# A nanobody against the strand and helix of a methyltransferase

This site on release factor glutamine methyltransferase poses a mixed chemical problem. A strand offers backbone hydrogen bonds, while beside it a helix sets nonpolar surface among charged side chains. A binder has to cover the greasy parts without leaving polar groups buried and unpaired.

Target sequence: MRVISGKAKGHKLKTIEGFQTRPTTDRIKETLFNMIAFDLPQCQFLDLFSGSGAIGIEALSRGAQQCIFVEKSKKACEIIIENLEHTKLQQYAVLLQKDVEEALSLLKLQQKKFDIIFLDPPYQSVLAEEVCSKIVEYGLLKQQGYIIWERSAQIQRKEICGLNMVKEKNYKTTVMTFLALEEKEV

Starting nanobody: QVQLQESGGGLVQAGGSLRLSCAASEHLDDFLNIGWFRQAPGKEREFVAAITNVGGSTYYADSVKGRFTISRDNAKRTQYLQMSSLKPEDTAVYYCAASNILDLKPEPEDFEYWGQGTQVTVSS

Modelled complex:
């Protein structure tokens, strides 16, 4: 895995060995970041279930103002720190070694709001729907912001109160769903 | 419930050395970041030093760099602050702290758990 574009273009990233995860392919990551390229400069980015940090690090490389990484796994957090140091992006990063519920509660207390929230949970759609519901409840998404949910094509999306699907990209085994606040059209 | 207990404070003459210890109720690897803050009379609590659980990376305030060394002993659940070349300006209450938040500009609000503090007094 490597950084595709921006300040850290071409840097190799360590991956998580021995974890049972389904990482985004390099092709899908490139397509995603090309679609959101105009929104990245100076954005506040939240990388939930960060794994090796590949998504958040790409966002930082392409000009995100800050990325908050949420990852419960001690081993994954070690890899995120190493990748941030290698790419020299650590000054733009905050790492929360917490489960997602704890992290979202903390971010609510800190009154944080994000332009882009990415999630690729290792488990099924029920967890993703719960996380999205809490994002809305806690007010973590800016009015013009959106959630990007990567899921298996075998997982059916259910409607989430307070969020509209504004775009969906289908690949063979993967679906990329963009969700925005229902009152975004002003 | 996480508890942190400092020890090793006391009175020392300028130019002397002192080692502070912080015993934790939890394994140190359960925290992303552990460290020390200090507060002099009439001043705000300020960052002194921290050590991460990854590779043992250390961070120091400019005022103590080269004189203080932070370390840890995971088997004993204890972190240490070795203070050398002490100055009267180092006089403060020293607090042990721990967190699962890592930000390279550490502020007191980034640390979730605190000890009771130990007094260090450096006489001229």
């Amino acid at each position: 895995m490597r950084v595709i574009s921006g300040k850290a273009k071409g840097h190799k990233l360590k991956t998580i060995e021995g974890f049972q995860t389904r990482p985004t392919t390099d092709r899908i990551k490139e397509t995603l970041f090309n679609m959101i390229a105009f929104d990245l400069p100076q954005c506040q980015f939240l990388d939930l279930f960060s794994g090796s940090g590949a998504i958040g690090i790409e966002a930082l490389s392409r000009g995100a103002q800050q990325c908050i990484f949420v990852e419960k796994s001690k081993k994954a957090c070690e890899i995120i720190i190493e990748n941030l140091e290698h790419t020299k992006l650590q000054q733009y990063a905050v790492l929360l070694q917490k489960d997602v519920e704890e992290a979202l509660s903390l971010l609510k207390l800190q009154q944080k709001k994000f332009d882009i929230i990415f999630l690729d949970p290792p488990y099924q759609s029920v967890l993703a729907e719960e996380v999205c519901s809490k994002i809305v409840e806690y007010g973590l998404l800016k009015q013009q912001g959106y959630i990007i949910w990567e899921r298996s094509a075998q997982i059916q999306r259910k409607e989430i109160c307070g969020l509209n699907m504004v775009k969906e990209k289908n690949y063979k085994t993967t679906v990329m769903t963009f969700l925005a606040l229902e009152e975004k059209e002003v | 419930q996480v508890q942190l207990q400092e020890s090793g404070g006391g009175l020392v003459q300028a130019g002397g050395s002192l080692r502070l210890s912080c015993a934790a109720s939890e394994h140190l690897d359960d925290f992303l970041n552990i460290g020390w803050f200090r507060q002099a009379p009439g001043k705000e609590r300020e960052f002194v030093a921290a050590i991460t659980n990854v590779g043992g990376s250390t961070y120091y305030a400019d005022s103590v760099k080269g004189r203080f060394t932070i370390s840890r002993d995971n088997a004993k659940r204890t972190q240490y602050l070795q203070m050398s070349s002490l100055k009267p300006e180092d006089t403060a209450v020293y607090y042990c702290a721990a967190s699962n938040i890592l930000d390279l500009k550490p502020e007191p609000e980034d640390f979730e758990y605190w000890g009771q503090g130990t007094q260090v007094t450096v006489s001229s």

All structures and binding effects here are predictions, however plausible, and none is measured. Numbering is sequential along each chain and follows no antibody scheme.

Initially, the binder's CDR3 residues Asn100 and Leu102 pair their backbones with target Gln97 and Leu95, and its Glu112 forms a salt bridge with target Lys98. CDR1 leans on the same strand, and CDR2 meets the helix. Each candidate is made from, and compared with, the template, meaning the best design so far.

## L32M and L102K

Together, L32M and L102K have a strongly negative predicted effect. In the template, binder Leu32 rests on target Leu95 and Gln97, and binder Leu102 on target Ile81. The candidate cannot be placed reliably, possibly because lysine brings charge onto nonpolar surface.

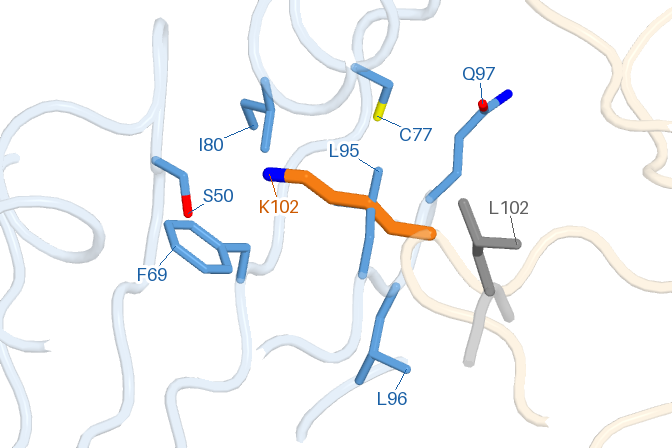
L102K overlaid on the template's pose, with the old side chain gray, the new one orange, and target residues including Cys77 and Leu95 blue. Here and below, any dashes link polar atoms that lie close in one sampled model; only those that persist from model to model count as bonds in the text.

## N100S

The predicted effect of N100S is strongly negative. Binder Asn100 lies against target Gln97 as well as bonding to its backbone, whereas serine yields no dependable complex. Serine has the same backbone groups, so the side chain apparently matters.

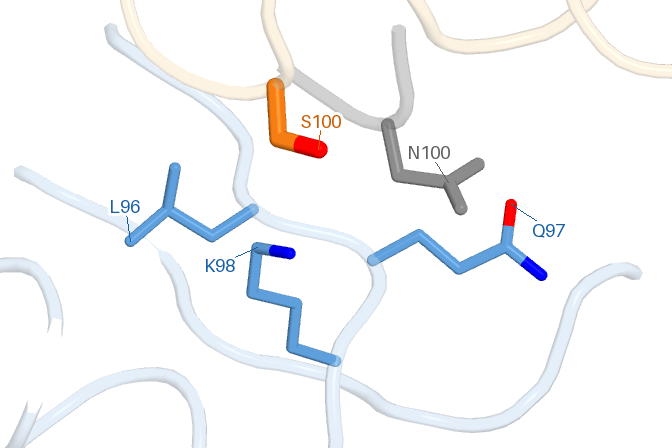
N100S beside target Leu96, Gln97 and Lys98.

## N100G and I101P

Combining N100G with I101P is also strongly negative in prediction. The original pair contacts target Gln97, Leu96 and Leu106, but the candidate's placement is uncertain. Glycine's flexibility or proline's constrained backbone could disrupt strand pairing.

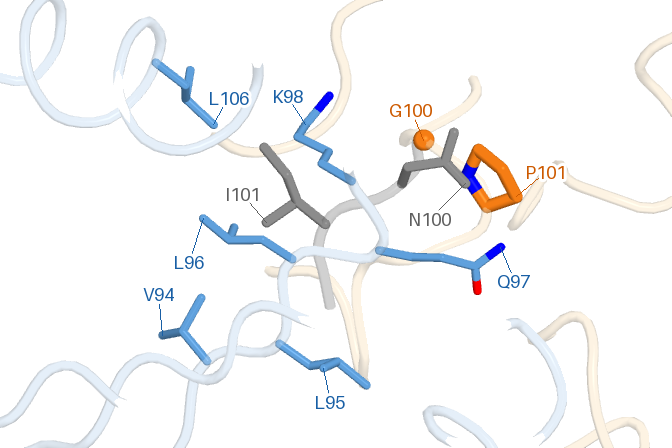
N100G and I101P overlaid on the template's pose, near target Leu96, Gln97 and Leu106.

## V54S and L102F

V54S with L102F has a strongly positive predicted effect and becomes the template. Binder Ser54 gives up valine's contacts with target Glu78 and Ile81. Binder Phe102 keeps leucine's backbone bond and contact with target Ile81, and adds packing against target Gln90 and Leu95.

Binder Leu32 and Leu104 now reach target Ile81 and Gln91, respectively, while binder Ile101 leaves target Leu106. The ring plausibly fills the space between helix and strand better, though either mutation could contribute.

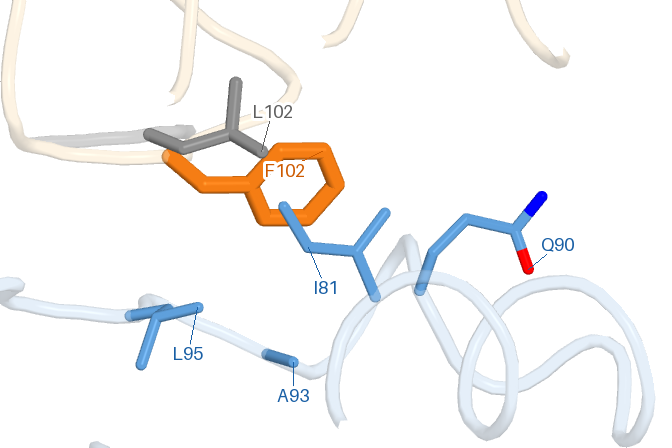
L102F among target Ile81, Gln90, Ala93 and Leu95.

## S54M and S57N

For S54M with S57N, the predicted effect is negative. Methionine restores CDR2 packing against target Glu78 and Ile81, and asparagine preserves serine's hydrogen bond to target Glu85. These contacts do not explain the setback.

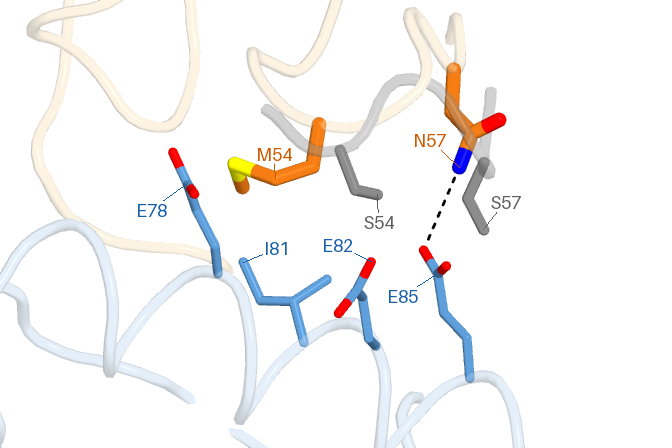
S54M and S57N facing target Glu78, Ile81 and Glu85.

## N100Q and I101E

N100Q plus I101E has a large negative predicted effect. The template's residues contact target Gln97, Leu96 and Lys98, while their replacements give no trustworthy arrangement. Glutamate might pair with the lysine, but is probably a poor cover for the leucine.

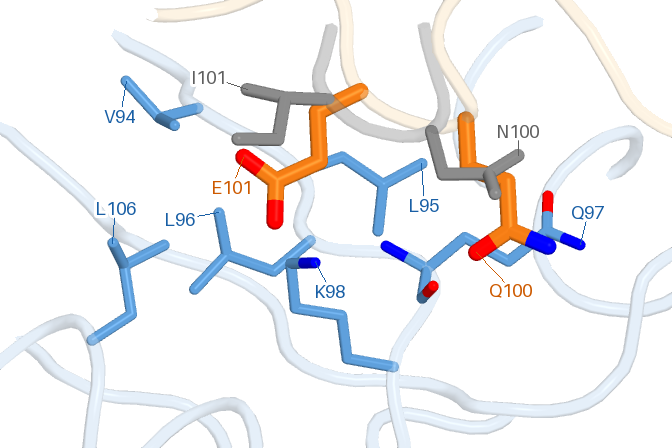
N100Q and I101E overlaid on the template's pose, along target Leu96, Gln97 and Lys98.

## N100L

Alone, N100L has a negative predicted effect. Leucine retains both the backbone bond and the packing with target Gln97, and binder Ser54 gains a hydrogen bond to target Glu85. The contacts offer no explanation; asparagine may support the loop's shape better.

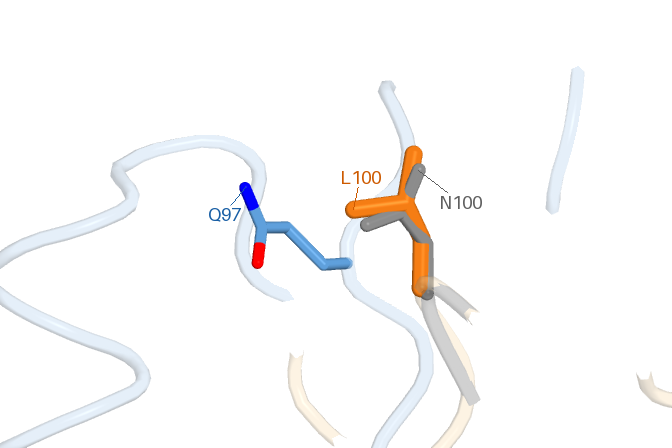
N100L beside target Gln97.

## L32F and F102N

The prediction for L32F with F102N is strongly negative. Both template residues cover target Ile81 and Leu95, and no convincing complex emerges without them. Asparagine removes nonpolar surface, while a ring at binder position 32 may crowd the patch.

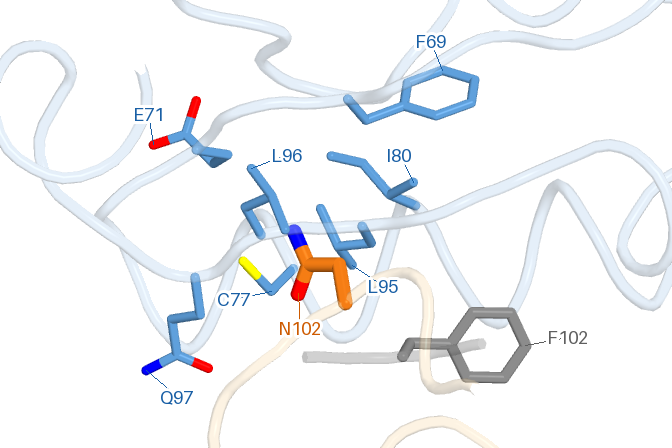
F102N overlaid on the template's pose, near target Cys77, Leu95 and Gln97.

## N53T and G55T

N53T and G55T have a positive predicted effect, and both carry forward. Neither original residue holds a lasting target contact. Binder Thr53 still has none, but Thr55 rests against target Glu85 and hydrogen-bonds to it. A hydroxyl suits that carboxylate, which may explain the gain even though binder Leu32 loses target Ile81.

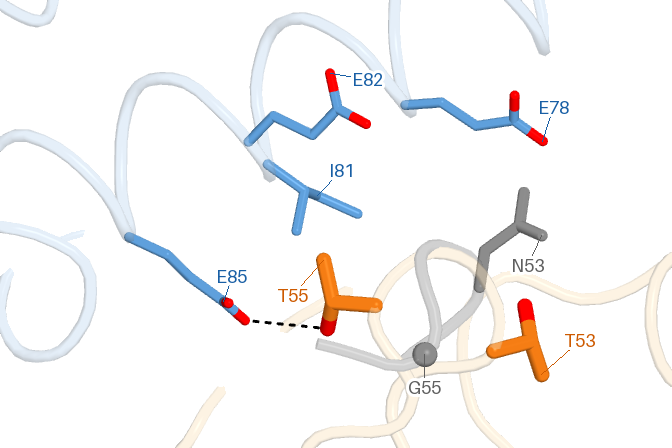
N53T and G55T near target Glu78, Glu82 and Glu85.

## D30S and N33I

With D30S and N33I the predicted effect is positive, so the template takes both. Binder position 30 only grazes target Lys74 before and after, and position 33 has no persistent target partner. Binder Leu32 regains target Ile81 as binder Thr52 loses it, and binder Thr55 adds target Glu82. The benefit may come indirectly, through loop positioning.

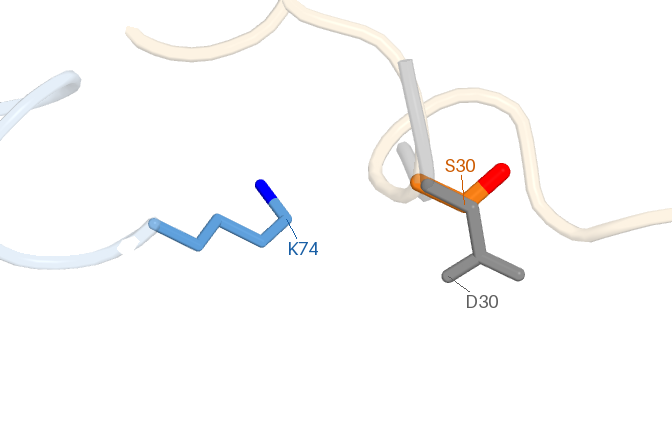
D30S beside target Lys74.

## T52I

T52I is about neutral in prediction, and the template stays. Threonine skims target Ile81 and Glu85, whereas isoleucine settles against Ile81. Losses elsewhere may cancel that gain: binder Leu32 leaves target Cys77 and Ile81, and binder Thr55 leaves target Glu82.

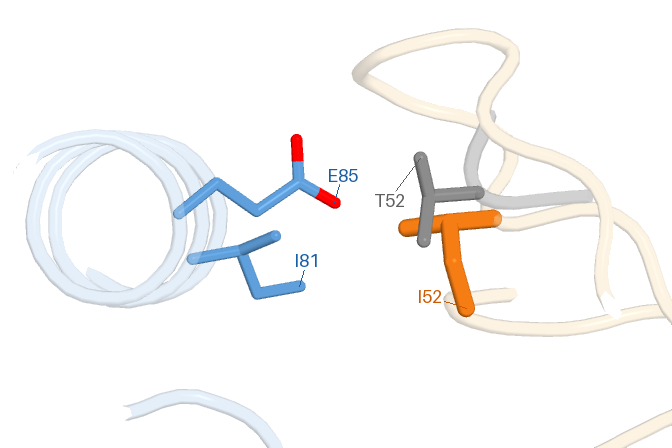
T52I next to target Ile81 and Glu85.

## D103N

The predicted effect of D103N is positive, and the mutation is kept. Both side chains lie against target Val94, so the contacts do not distinguish them. A neutral amide presumably costs less than a carboxylate to shield from water there.

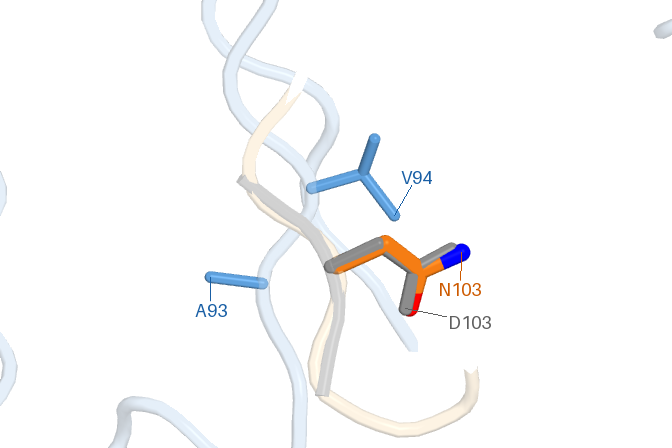
D103N alongside target Ala93 and Val94.

## S30V and T55A

Pairing S30V with T55A gives a negative predicted effect. Valine drops a marginal contact with target Lys74, which binder Leu32 now reaches. Alanine loses threonine's packing against target Glu82 and Glu85 and its hydrogen bond to the latter, probably the greater cost.

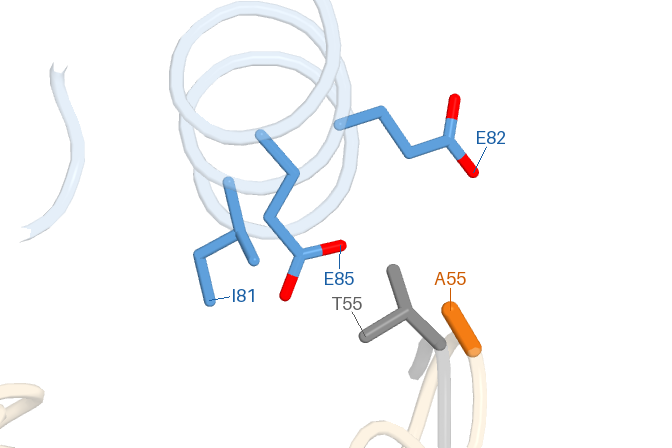
T55A opposite target Ile81, Glu82 and Glu85.

## L32E and F102T

For L32E with F102T, the predicted effect is strongly negative. The template's leucine and phenylalanine together cover target Cys77, Ile81, Gln90, Leu95 and Gln97; the candidate finds no reliable binding mode. A carboxylate and a small polar side chain seem ill suited to that patch's hydrophobic center.

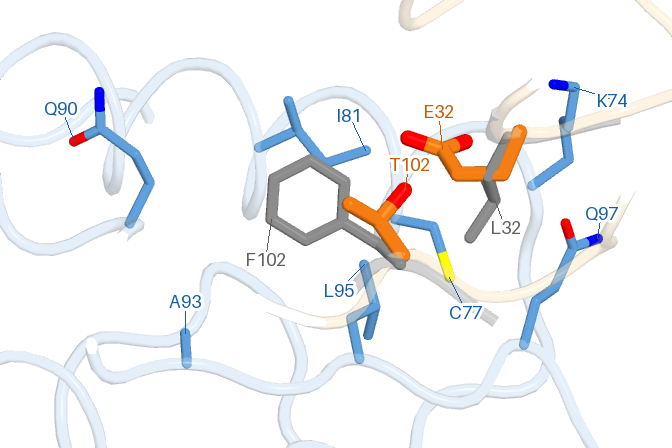
L32E and F102T overlaid on the template's pose, around target Cys77, Ile81 and Leu95.

## F31D and T55Q

A large negative predicted effect follows F31D with T55Q. In the template, binder Phe31 only brushes target Lys74, while binder Thr55 bonds to target Glu85. The candidate's geometry is too uncertain to read. Phenylalanine may support CDR1 internally, or glutamine may be too long to replace threonine.

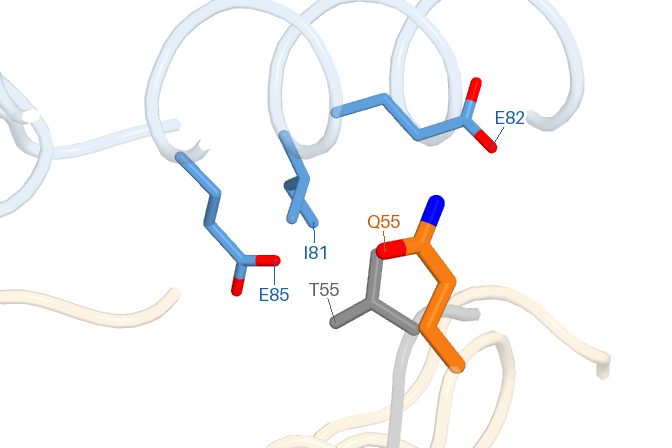
T55Q overlaid on the template's pose, by target Ile81, Glu82 and Glu85.

## D29Y and F102L

D29Y with F102L comes out strongly negative in prediction. Tyrosine keeps the backbone hydrogen bond to target Lys74. Leucine retains strand pairing and contact with target Ile81, but loses the ring's packing against target Gln90 and Leu95. Binder Leu32 also leaves target Cys77 and Ile81. This again suggests the ring matters, without isolating it.

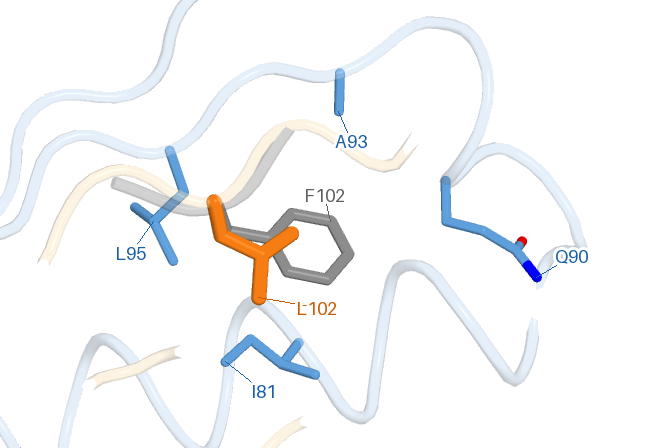
F102L among target Ile81, Gln90, Ala93 and Leu95.

## S54G and S57T

The predicted effect of S54G with S57T is negative. Glycine nearly loses the contact that binder Ser54 now makes with target Glu78, while threonine preserves the bond to target Glu85. Binder Leu32 trades target Ile81 for Lys74. Looser packing against the helix may be responsible.

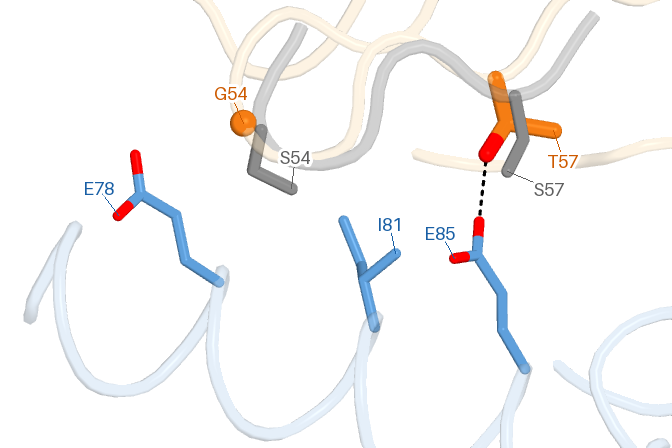
S54G and S57T near target Glu78, Ile81 and Glu85.

## P106F

P106F has a positive predicted effect and joins the template. Neither residue at this CDR3 position steadily engages the target. Binder Leu32 loses target Cys77, and binder Tyr59 loses a hydrogen bond to target Glu85, so the contacts leave the gain unexplained.

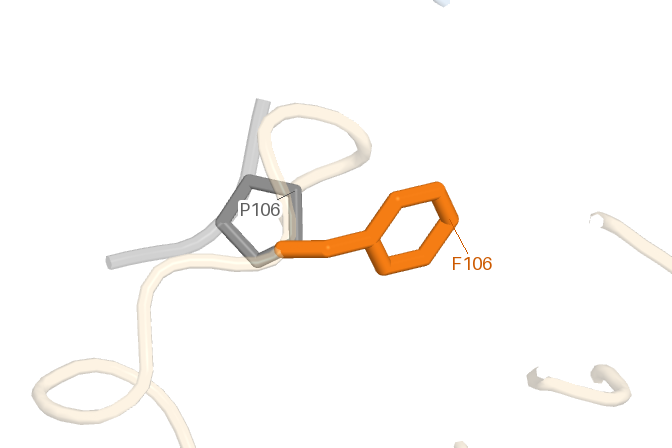
P106F, with no target residue close enough to draw.

## The resulting design

The best design carries D30S, N33I, N53T, V54S, G55T, L102F, D103N and P106F. Their combined predicted effect relative to the start is strongly positive, and the interface is modelled with confidence.

Final nanobody: QVQLQESGGGLVQAGGSLRLSCAASEHLDSFLIIGWFRQAPGKEREFVAAITTSTGSTYYADSVKGRFTISRDNAKRTQYLQMSSLKPEDTAVYYCAASNIFNLKFEPEDFEYWGQGTQVTVSS

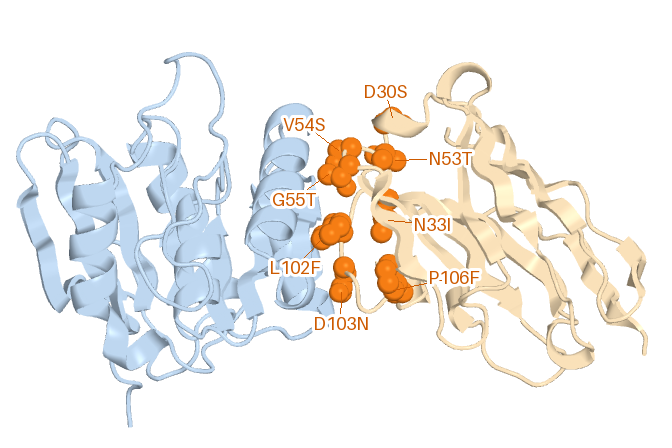
The whole final complex, with the target pale blue, the binder pale orange, and side chains that differ from the start as orange spheres.

## What this target wants from a binder

The predictions favor a CDR3 that pairs its backbone with target Leu95 and Gln97, with binder Phe102 and Leu32 covering target Ile81 and Leu95. Along the strand, they prefer asparagine at binder position 100 to every replacement tried, and asparagine to aspartate at 103. The favored design keeps binder Ile101 against target Leu96. Its Leu104 contact with target Gln90 and its Glu112 salt bridge persist, though neither is tested by mutation.

Against the helix, the predictions favor small hydroxyl side chains: binder Ser54 beside target Glu78, and binder Thr55 and Ser57 bonding to target Glu85. Away from direct contact, they favor binder Phe106 over proline.

Judging from paired mutations, the changes to avoid are charged or small polar residues on the hydrophobic patch, glycine and proline in the strand-pairing segment, and replacement of binder Thr55. An added contact does not by itself ensure better predicted binding.